User: How can an antibody grip a site where greasy side chains lie beside strand backbone and polar groups that need hydrogen-bond partners? The target is an IS66 Orf2 like protein from Chitinophaga.

Target sequence: MLSLAGYNFYLYTHHTDMRMGINGLSAIVRNMMDQDPLNRGVSYLFFNGRRTQVKMLAFEGDGHALYHKRLAQGTFGTPVYD

Starting antibody Fv: VH: QVQLVQSGAEVKKPGSSVKVSCKASGGTSSITVISWVRQAPGQGLEWMGWIFSLIGATNYAQKFQGRVIITADESSNTAYMELNSLKSEDTAVYYCAKQAVEKDDGVIIINLLILDIWGQGTMVTVSS VL: DIVLTQTPLSLPVSLGDQASISCRSSQSLVDSDGNTDLHWYLQKPGQSPKLLIYKVSNRASGVPDRFSGSGSGTDFTLKISRVEAEDLGVYFCSQSDQRLWATFGAGTKLELK

Structure prediction before any mutation:
Amino acid sequence: MLSLAGYNFYLYTHHTDMRMGINGLSAIVRNMMDQDPLNRGVSYLFFNGRRTQVKMLAFEGDGHALYHKRLAQGTFGTPVYD
Amino acid sequence: QVQLVQSGAEVKKPGSSVKVSCKASGGTSSITVISWVRQAPGQGLEWMGWIFSLIGATNYAQKFQGRVIITADESSNTAYMELNSLKSEDTAVYYCAKQAVEKDDGVIIINLLILDIWGQGTMVTVSS
Amino acid sequence: DIVLTQTPLSLPVSLGDQASISCRSSQSLVDSDGNTDLHWYLQKPGQSPKLLIYKVSNRASGVPDRFSGSGSGTDFTLKISRVEAEDLGVYFCSQSDQRLWATFGAGTKLELK
């Protein structure tokens, strides 16, 4: 069940190529987000430019899990902050 | 500034259902995470569940599992909480609350259970 | 599962006093990444709760520096260095677990003597 990976979500604000796998996304986490891809309790979110696809990368202690969702219709919304 | 505006007070009979709405306004983007918290008269706060509409995920407190349904309509920036099979002990003020978000160079941190913005509350009274 | 016990349940004060409110967790709140998700809220009479402190010691936006949070593991404290009238109300501690749920303490009512 995907909701078990973490409880804090870090969203990368730049567009991400959805062909990237675990290694590519881990490199973004380290090099572009200045975060540790091995952080447990944190899940990293990546969107393509059209915001029709999301990937979520989480470290589960014994390995990384990668969730990939493509919308059949519409686009993902942008998080609101103040 | 984001504000959360909830639907009005309701009086319900035992065994019925209630659906409370929570509309985000004053912001520039859609609802991301909304939690629902209730408070019985003279009592403390009780977390019910959340919806993370961005990834289509929900999570409910075990006490409410099977009775609560939390949904969101991103097109209207509105979240909903439906509580079924109402009992007198469900009499409470029901709050929606939005997660805290932190921005750091190139990253948005979504803190699911740090509740930054709260709606005004909706009184639901369950009586015969 | 996780129980938060606040003490005292009622804290009578005079304006200008220092106030200290305790929150004790039945289990350690340190997650696998070393983070501690213990938060504090204030609810003034007739109002919604408002976030004061998140992750033990971080003040939320607009919260005066007379509020400070501290603690670790299972024992946490909220301090108000000089109580003002606007600080009166009920204070709740809250935790979040890696299992993605929250619990709240029963509350501490800060009120005038």
């Amino acid at each position: 069940m995907l909701s078990l990976a973490g409880y804090n979500f870090y969203l990368y604000t730049h567009h991400t190529d959805m062909r990237m796998g675990i290694n590519g996304l881990s490199a973004i986490v380290r090099n572009m987000m200045d975060q540790d891809p091995l952080n447990r309790g944190v899940s990293y979110l990546f969107f393509n430019g059209r915001r029709t696809q999301v990937k979520m990368l989480a470290f589960e202690g014994d390995g990384h899990a990668l969730y990939h969702k493509r919308l059949a219709q519409g686009t993902f919304g942008t998080p609101v902050y103040d | 500034q984001v504000q959360l505006v909830q639907s009005g007070a309701e009086v319900k009979k035992p065994g019925s259902s209630v659906k409370v709405s929570c509309k985000a306004s004053g912001g520039t983007s859609s609802i991301t995470v909304i939690s629902w918290v209730r408070q019985a008269p003279g009592q403390g706060l009780e977390w019910m569940g959340w919806i993370f509409s961005l990834i289509g995920a929900t999570n409910y407190a075990q006490k409410f599992q099977g009775r609560v349904i939390i949904t969101a309509d991103e097109s209207s920036n509105t979240a909903y909480m439906e509580l079924n099979s109402l009992k007198s002990e469900d009499t409470a003020v029901y709050y929606c609350a939005k997660q805290a978000v932190e921005k750091d160079d190139g990253v948005i941190i979504i803190n699911l259970l740090i509740l930054d913005i709260w709606g005004q509350g909706t009184m639901v009274t369950v009586s015969s | 599962d996780i129980v938060l016990t606040q003490t005292p349940l009622s804290l009578p004060v005079s304006l200008g006093d220092q106030a200290s409110i305790s929150c004790r967790s039945s289990q350690s709140l340190v997650d696998s990444d070393g983070n501690t998700d213990l938060h504090w809220y204030l609810q003034k009479p007739g109002q919604s709760p408002k976030l004061l402190i998140y992750k033990v010691s971080n003040r939320a936006s607009g919260v005066p520096d007379r509020f400070s949070g501290s603690g670790s593991g299972t024992d946490f404290t909220l301090k108000i260095s000089r109580v003002e009238a606007e600080d009166l109300g009920v204070y709740f501690c809250s935790q979040s677990d890696q299992r993605l749920w929250a619990t709240f303490g029963a509350g501490t009512k800060l009120e005038l003597k």

Advisor: It has to cover the nonpolar surface while replacing the hydrogen bonds that buried polar groups lose to water. The starting model runs CDR-H3 along a target strand, backbone to backbone, with CDR-H2 on a neighboring hydrophobic patch. Every structure and outcome here is computed, and none comes from a measurement.

H: and L: mark the antibody's heavy and light chains, each numbered sequentially. Target residues have no prefix.

User: What happens with H:S29→G, H:S30→Y, H:L112→F and L:L100→N together?

Advisor: Originally H:S29 rests on V80, H:S30 grazes G77 and T78, H:L112 meets F9, and L:L100 covers G6 and Y7. The predicted effect is neutral, so the starting design remains the current lead. H:F112 keeps the F9 contact and H:L54 picks up L45, but the other new residues only skim the target. Gains and losses may cancel.

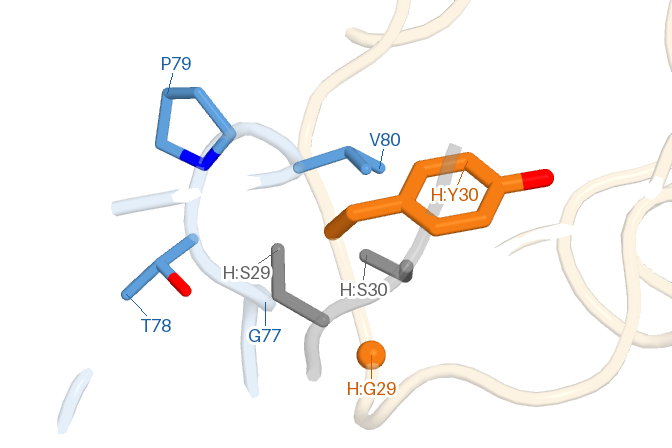
H:S30→Y and H:S29→G are shown near G77, T78 and V80, with old side chains gray, new ones orange and target residues blue. The close-ups each come from a single predicted structure, whose polar contacts are dashed; the description keeps to bonds found in a majority of the models.

User: What about L:L100→F alone?

Advisor: This CDR-L3 leucine lies against G6 and Y7. Predicted affinity hardly moves, and the mutation is not kept. The ring settles on A5 while H:I110 gains P79, which suggests an exchange of comparable contacts.

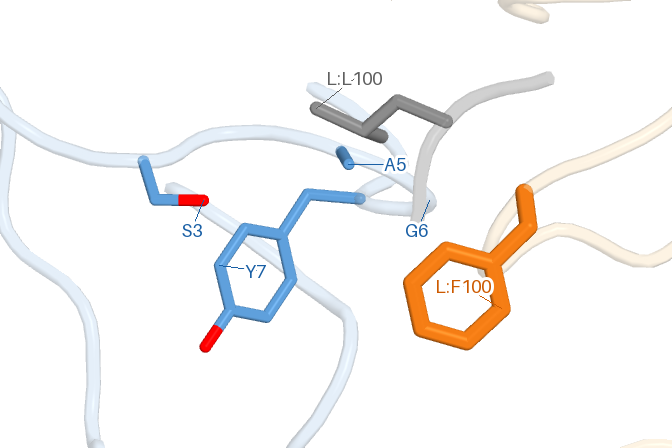
L:L100→F is shown beside A5, G6 and Y7.

User: How does H:L112→V fare?

Advisor: The leucine, in CDR-H3, presses against F9. Valine brings a predicted gain, and this mutant becomes the current lead. It still reaches F9, while H:I110 takes over L11 from H:I108 and L:R99 meets G6. A compact, beta-branched side chain may suit the extended backbone here and let its neighbors settle.

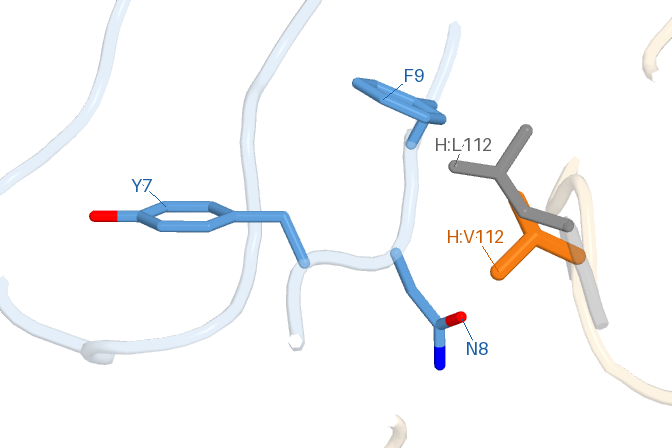
H:L112→V appears with Y7, N8 and F9.

User: And H:V107→L in the same loop?

Advisor: H:V107 sits against Y10 and M33. The calculation has no real preference, so valine stays. Leucine holds Y10 but trades M33 for Q35, apparently relocating a contact without improving the fit.

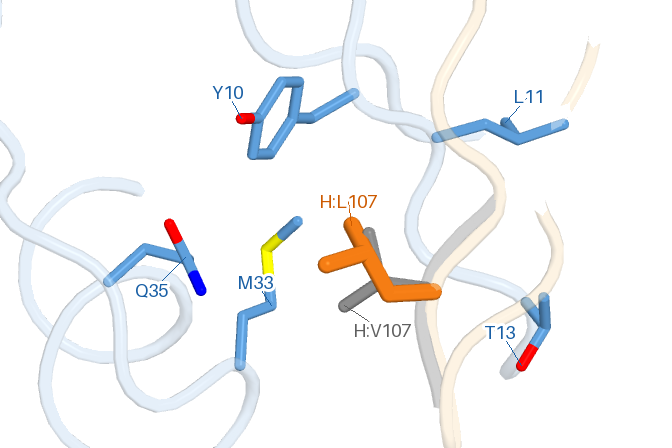
H:V107→L is drawn near Y10, M33 and Q35.

User: What does reversing a charge with H:K103→E do?

Advisor: The CDR-H3 lysine leans on Y81. Predicted affinity is higher with glutamate, which joins the current lead. It only brushes Y81, but L:D33 gains a hydrogen bond to N39, and the L11 contact returns from H:I110 to H:I108. The benefit may be electrostatic or indirect, since the local contacts do not explain it.

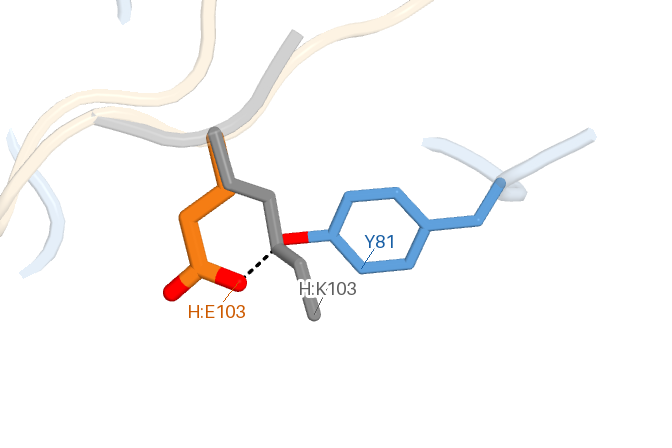
H:K103→E is shown next to Y81.

User: What if H:G106→N adds a side chain to CDR-H3?

Advisor: The glycine hydrogen-bonds to T13 through its backbone. The predicted effect is about neutral, leaving the current lead unchanged. Asparagine preserves that bonding and adds hydrogen bonds to H14 and the M32 backbone. However, the antibody shifts, taking H:I31 off F47 and P79, and H:W50 off L4. Lost packing plausibly offsets the new bonds.

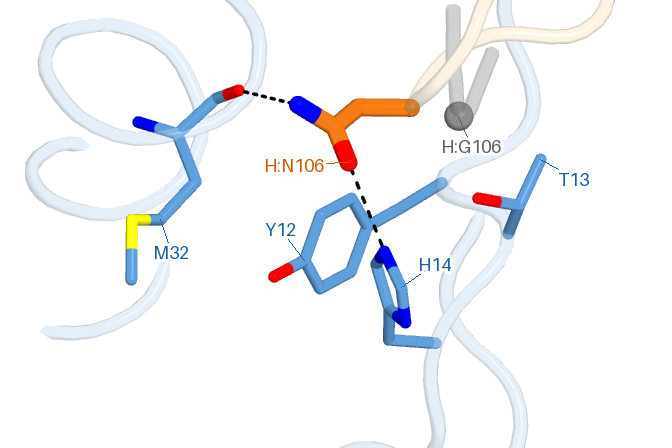
H:G106→N appears among Y12, T13, H14 and M32.

User: How about H:L113→T?

Advisor: This CDR-H3 leucine has no lasting contact with the target. Its replacement is disfavored by the calculation and dropped. Threonine meets Y7 and H:N111 bonds to N8, yet backbone hydrogen bonds from H:V112 to N8 and L:R99 to G6 disappear, as does H:I108's contact with L11. The leucine may support the loop's shape without touching the target itself.

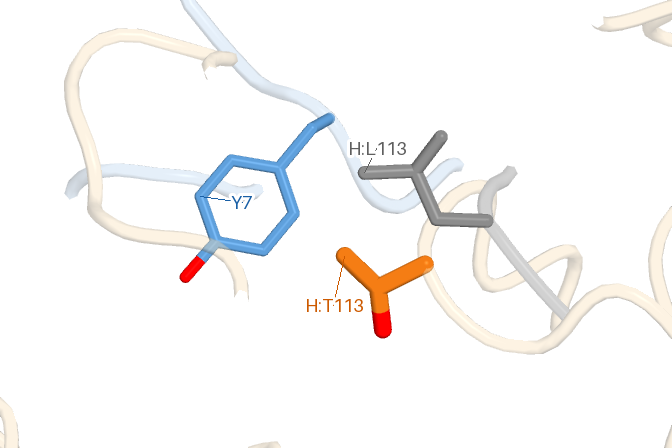
H:L113→T is drawn beside Y7.

User: What comes of combining H:I31→L, H:G106→N, L:L29→V and L:L100→G?

Advisor: In the current lead, H:I31 touches F47 and P79, H:G106 bonds to T13, L:L100 lies on A5 and G6, and L:L29 has no regular target partner. The predicted effect is positive, and all four mutations carry forward.

H:N106 again bonds to H14 and the M32 backbone. H:L31 and L:V29 make no persistent contact, and L:G100 only grazes Y7. As the antibody repositions, H:S30 meets G77, H:T32 meets P79, and H:W50 moves from L4 to Y7. Since asparagine alone is neutral, its bonds may pay off only with this repacking, but no single mutation can take the credit.

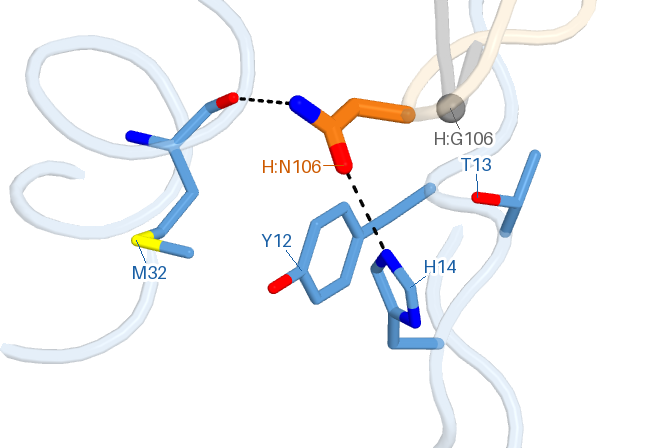
H:G106→N from the combined mutant is shown with T13, H14 and M32.

User: On that background, what does H:V112→F do?

Advisor: The valine contacts F9. Phenylalanine gives a predicted loss, so valine remains. The ring also reaches F9, but H:S30 loses G77. As with leucine here, extra bulk may keep the surrounding loops from seating as well.

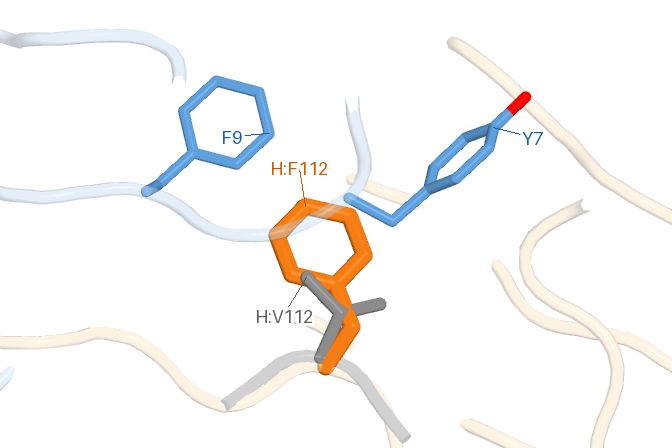
H:V112→F appears beside Y7 and F9.

User: And H:S30→T in CDR-H1?

Advisor: Serine rests against G77. Predicted affinity is essentially unchanged, and the current lead stands. Threonine hydrogen-bonds to the G77 backbone, while H:L31 gains T78 and P79 and H:T32 loses P79. The loop seems to have similarly good ways of lying here.

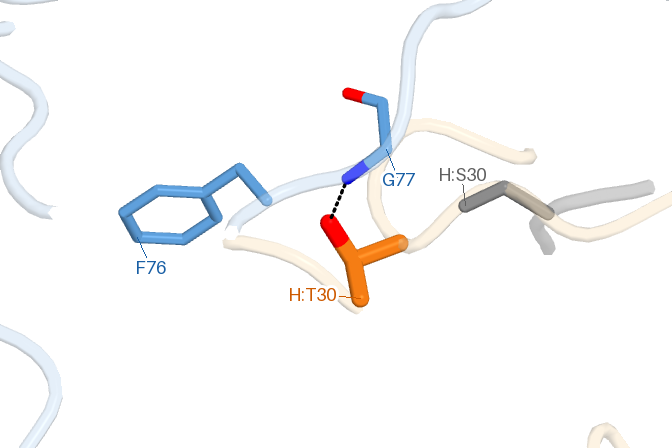
H:S30→T is shown near F76 and G77, with the old binder overlaid on the new pose.

User: What happens when L:D33→N removes a charge?

Advisor: This CDR-L1 aspartate hydrogen-bonds to Y10 and N39. There is no clear predicted gain or loss, so it stays. Asparagine bonds to the same partners, suggesting that hydrogen bonding matters more here than charge.

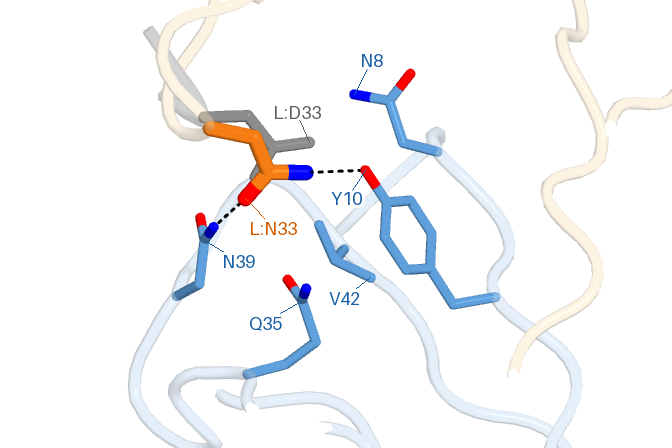
L:D33→N is drawn with Y10, N39 and nearby target residues.

User: What about H:F52→I, H:L54→R, H:I55→T and H:I110→L together?

Advisor: In CDR-H2, H:F52 covers F9 and L45, H:L54 meets F47 and F76, and H:I55 touches F9, M56 and Y67. H:I110 pairs with the F9 backbone and lies against F9 and P79. The predicted loss is large, and the mutant is discarded. It yields no reliable bound arrangement, so new contacts cannot be described. Putting charged and polar groups on a hydrophobic patch is a likely cause, though the four effects cannot be separated.

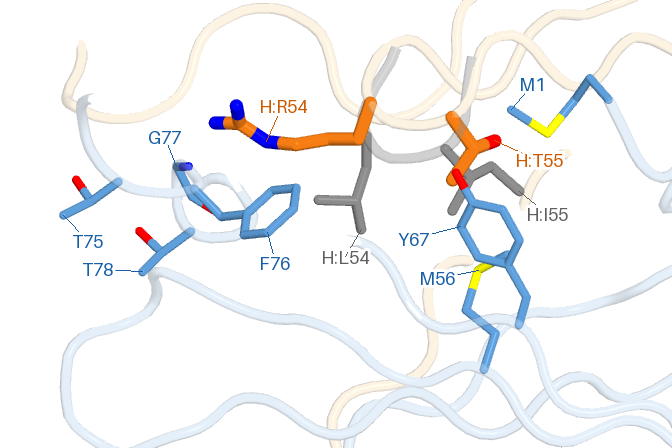
H:L54→R and H:I55→T are shown with M56, Y67 and F76.

User: How does the set H:F52→I, H:N106→D, H:V112→G and L:S61→R fare?

Advisor: Beforehand, H:F52 contacts F9 and L45, H:N106 bonds to T13, H14 and M32, and H:V112 touches F9. L:S61 has no stable target contact. Predicted affinity is far lower, so the current lead is retained.

In a shifted pose, H:I52 keeps F9 but loses L45. H:D106 keeps T13 and H14 but loses the M32 backbone bond, consistent with aspartate lacking an amide donor. H:G112 makes a backbone bond to N8 but no longer covers F9, and H:W50 leaves Y7. L:R61 finds no steady partner. Thinner hydrophobic packing probably contributes, although no mutation is isolated.

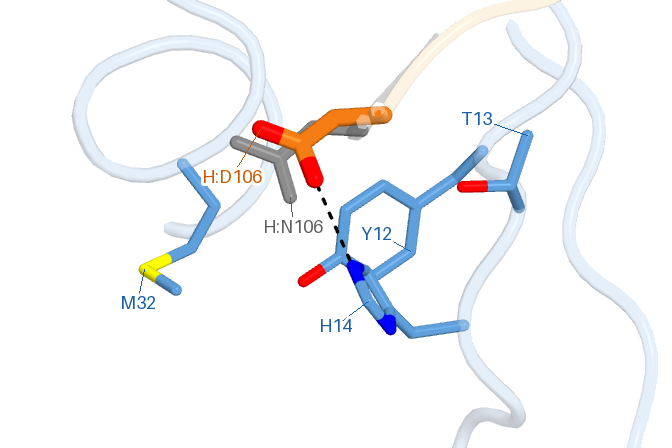
H:N106→D appears near T13, H14 and M32.

User: What does H:V101→Y change?

Advisor: This CDR-H3 valine lies against Y81. The calculation favors neither residue, and valine stays. Tyrosine adds contact with V80 and a hydrogen bond to the Y81 backbone, while H:D105 loses its bond to T13. That loss, or the cost of desolvating the hydroxyl, may balance the additions.

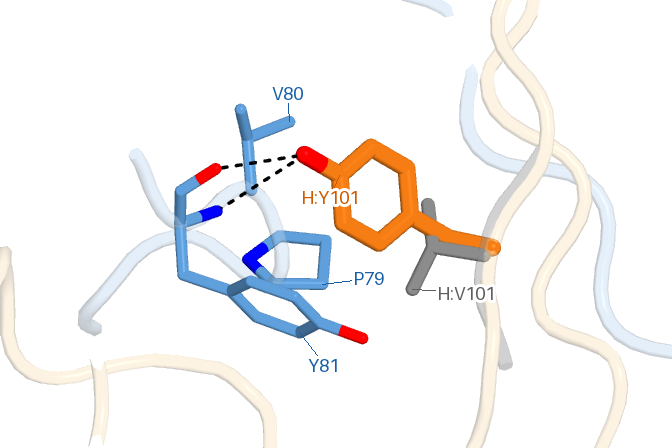
H:V101→Y is drawn beside P79, V80 and Y81.

User: And H:S30→G?

Advisor: The serine sits on G77. Removing its side chain has little predicted effect, and the mutation is not adopted. Glycine only skims G77, while H:L31 replaces H:T32 on P79 and H:I108 reaches Y81. Neighbors appear able to compensate.

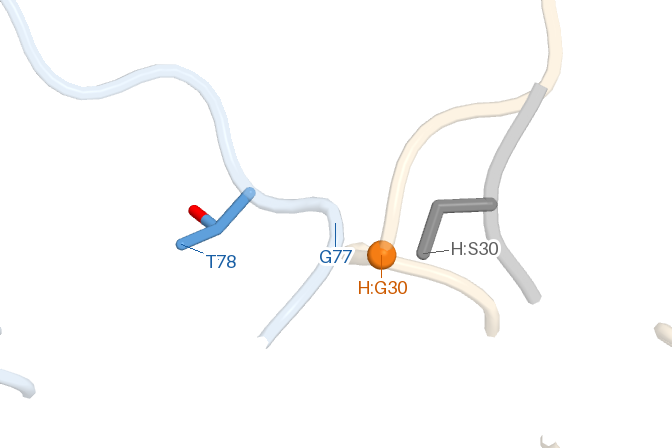
H:S30→G is shown near G77 and T78, with the old binder superimposed on the new pose.

User: Which design is best overall?

Advisor: It carries H:I31→L, H:K103→E, H:G106→N, H:L112→V, L:L29→V and L:L100→G. Its predicted affinity is far higher than the starting design's, and its interface is modelled with confidence.

Final sequence: VH: QVQLVQSGAEVKKPGSSVKVSCKASGGTSSLTVISWVRQAPGQGLEWMGWIFSLIGATNYAQKFQGRVIITADESSNTAYMELNSLKSEDTAVYYCAKQAVEEDDNVIIINVLILDIWGQGTMVTVSS VL: DIVLTQTPLSLPVSLGDQASISCRSSQSVVDSDGNTDLHWYLQKPGQSPKLLIYKVSNRASGVPDRFSGSGSGTDFTLKISRVEAEDLGVYFCSQSDQRGWATFGAGTKLELK

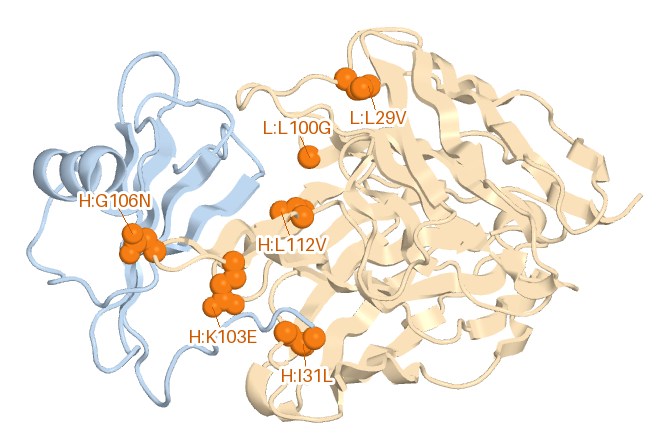
The whole final complex shows the target in pale blue, the binder in pale orange and side chains that differ from the start as orange spheres.

User: So what does this target want from a binder?

Advisor: The predictions favor a CDR-H3 that pairs with the target strand, using the backbones of H:N106, H:I108 and H:I110 against T13, L11 and F9. Aliphatic side chains at H:V107 and H:I109 cover Y10, and compact H:V112 suits F9 better than leucine or phenylalanine. Hydrophobic H:F52, H:L54 and H:I55 cover the patch around F9, L45 and F47.

Around that core, the favored design has an amide at H:N106 for H14 and M32, glutamate rather than lysine at H:103, and polar L:S32 and L:D33 for N39. H:S30, H:V101 and L:L100 tolerate the alternatives tried.

The predictions argue against replacing H:L113 with threonine, and against combinations that shrink the hydrophobic core or make it polar. They also show little reward for adding a hydrogen bond when existing contacts are given up in exchange.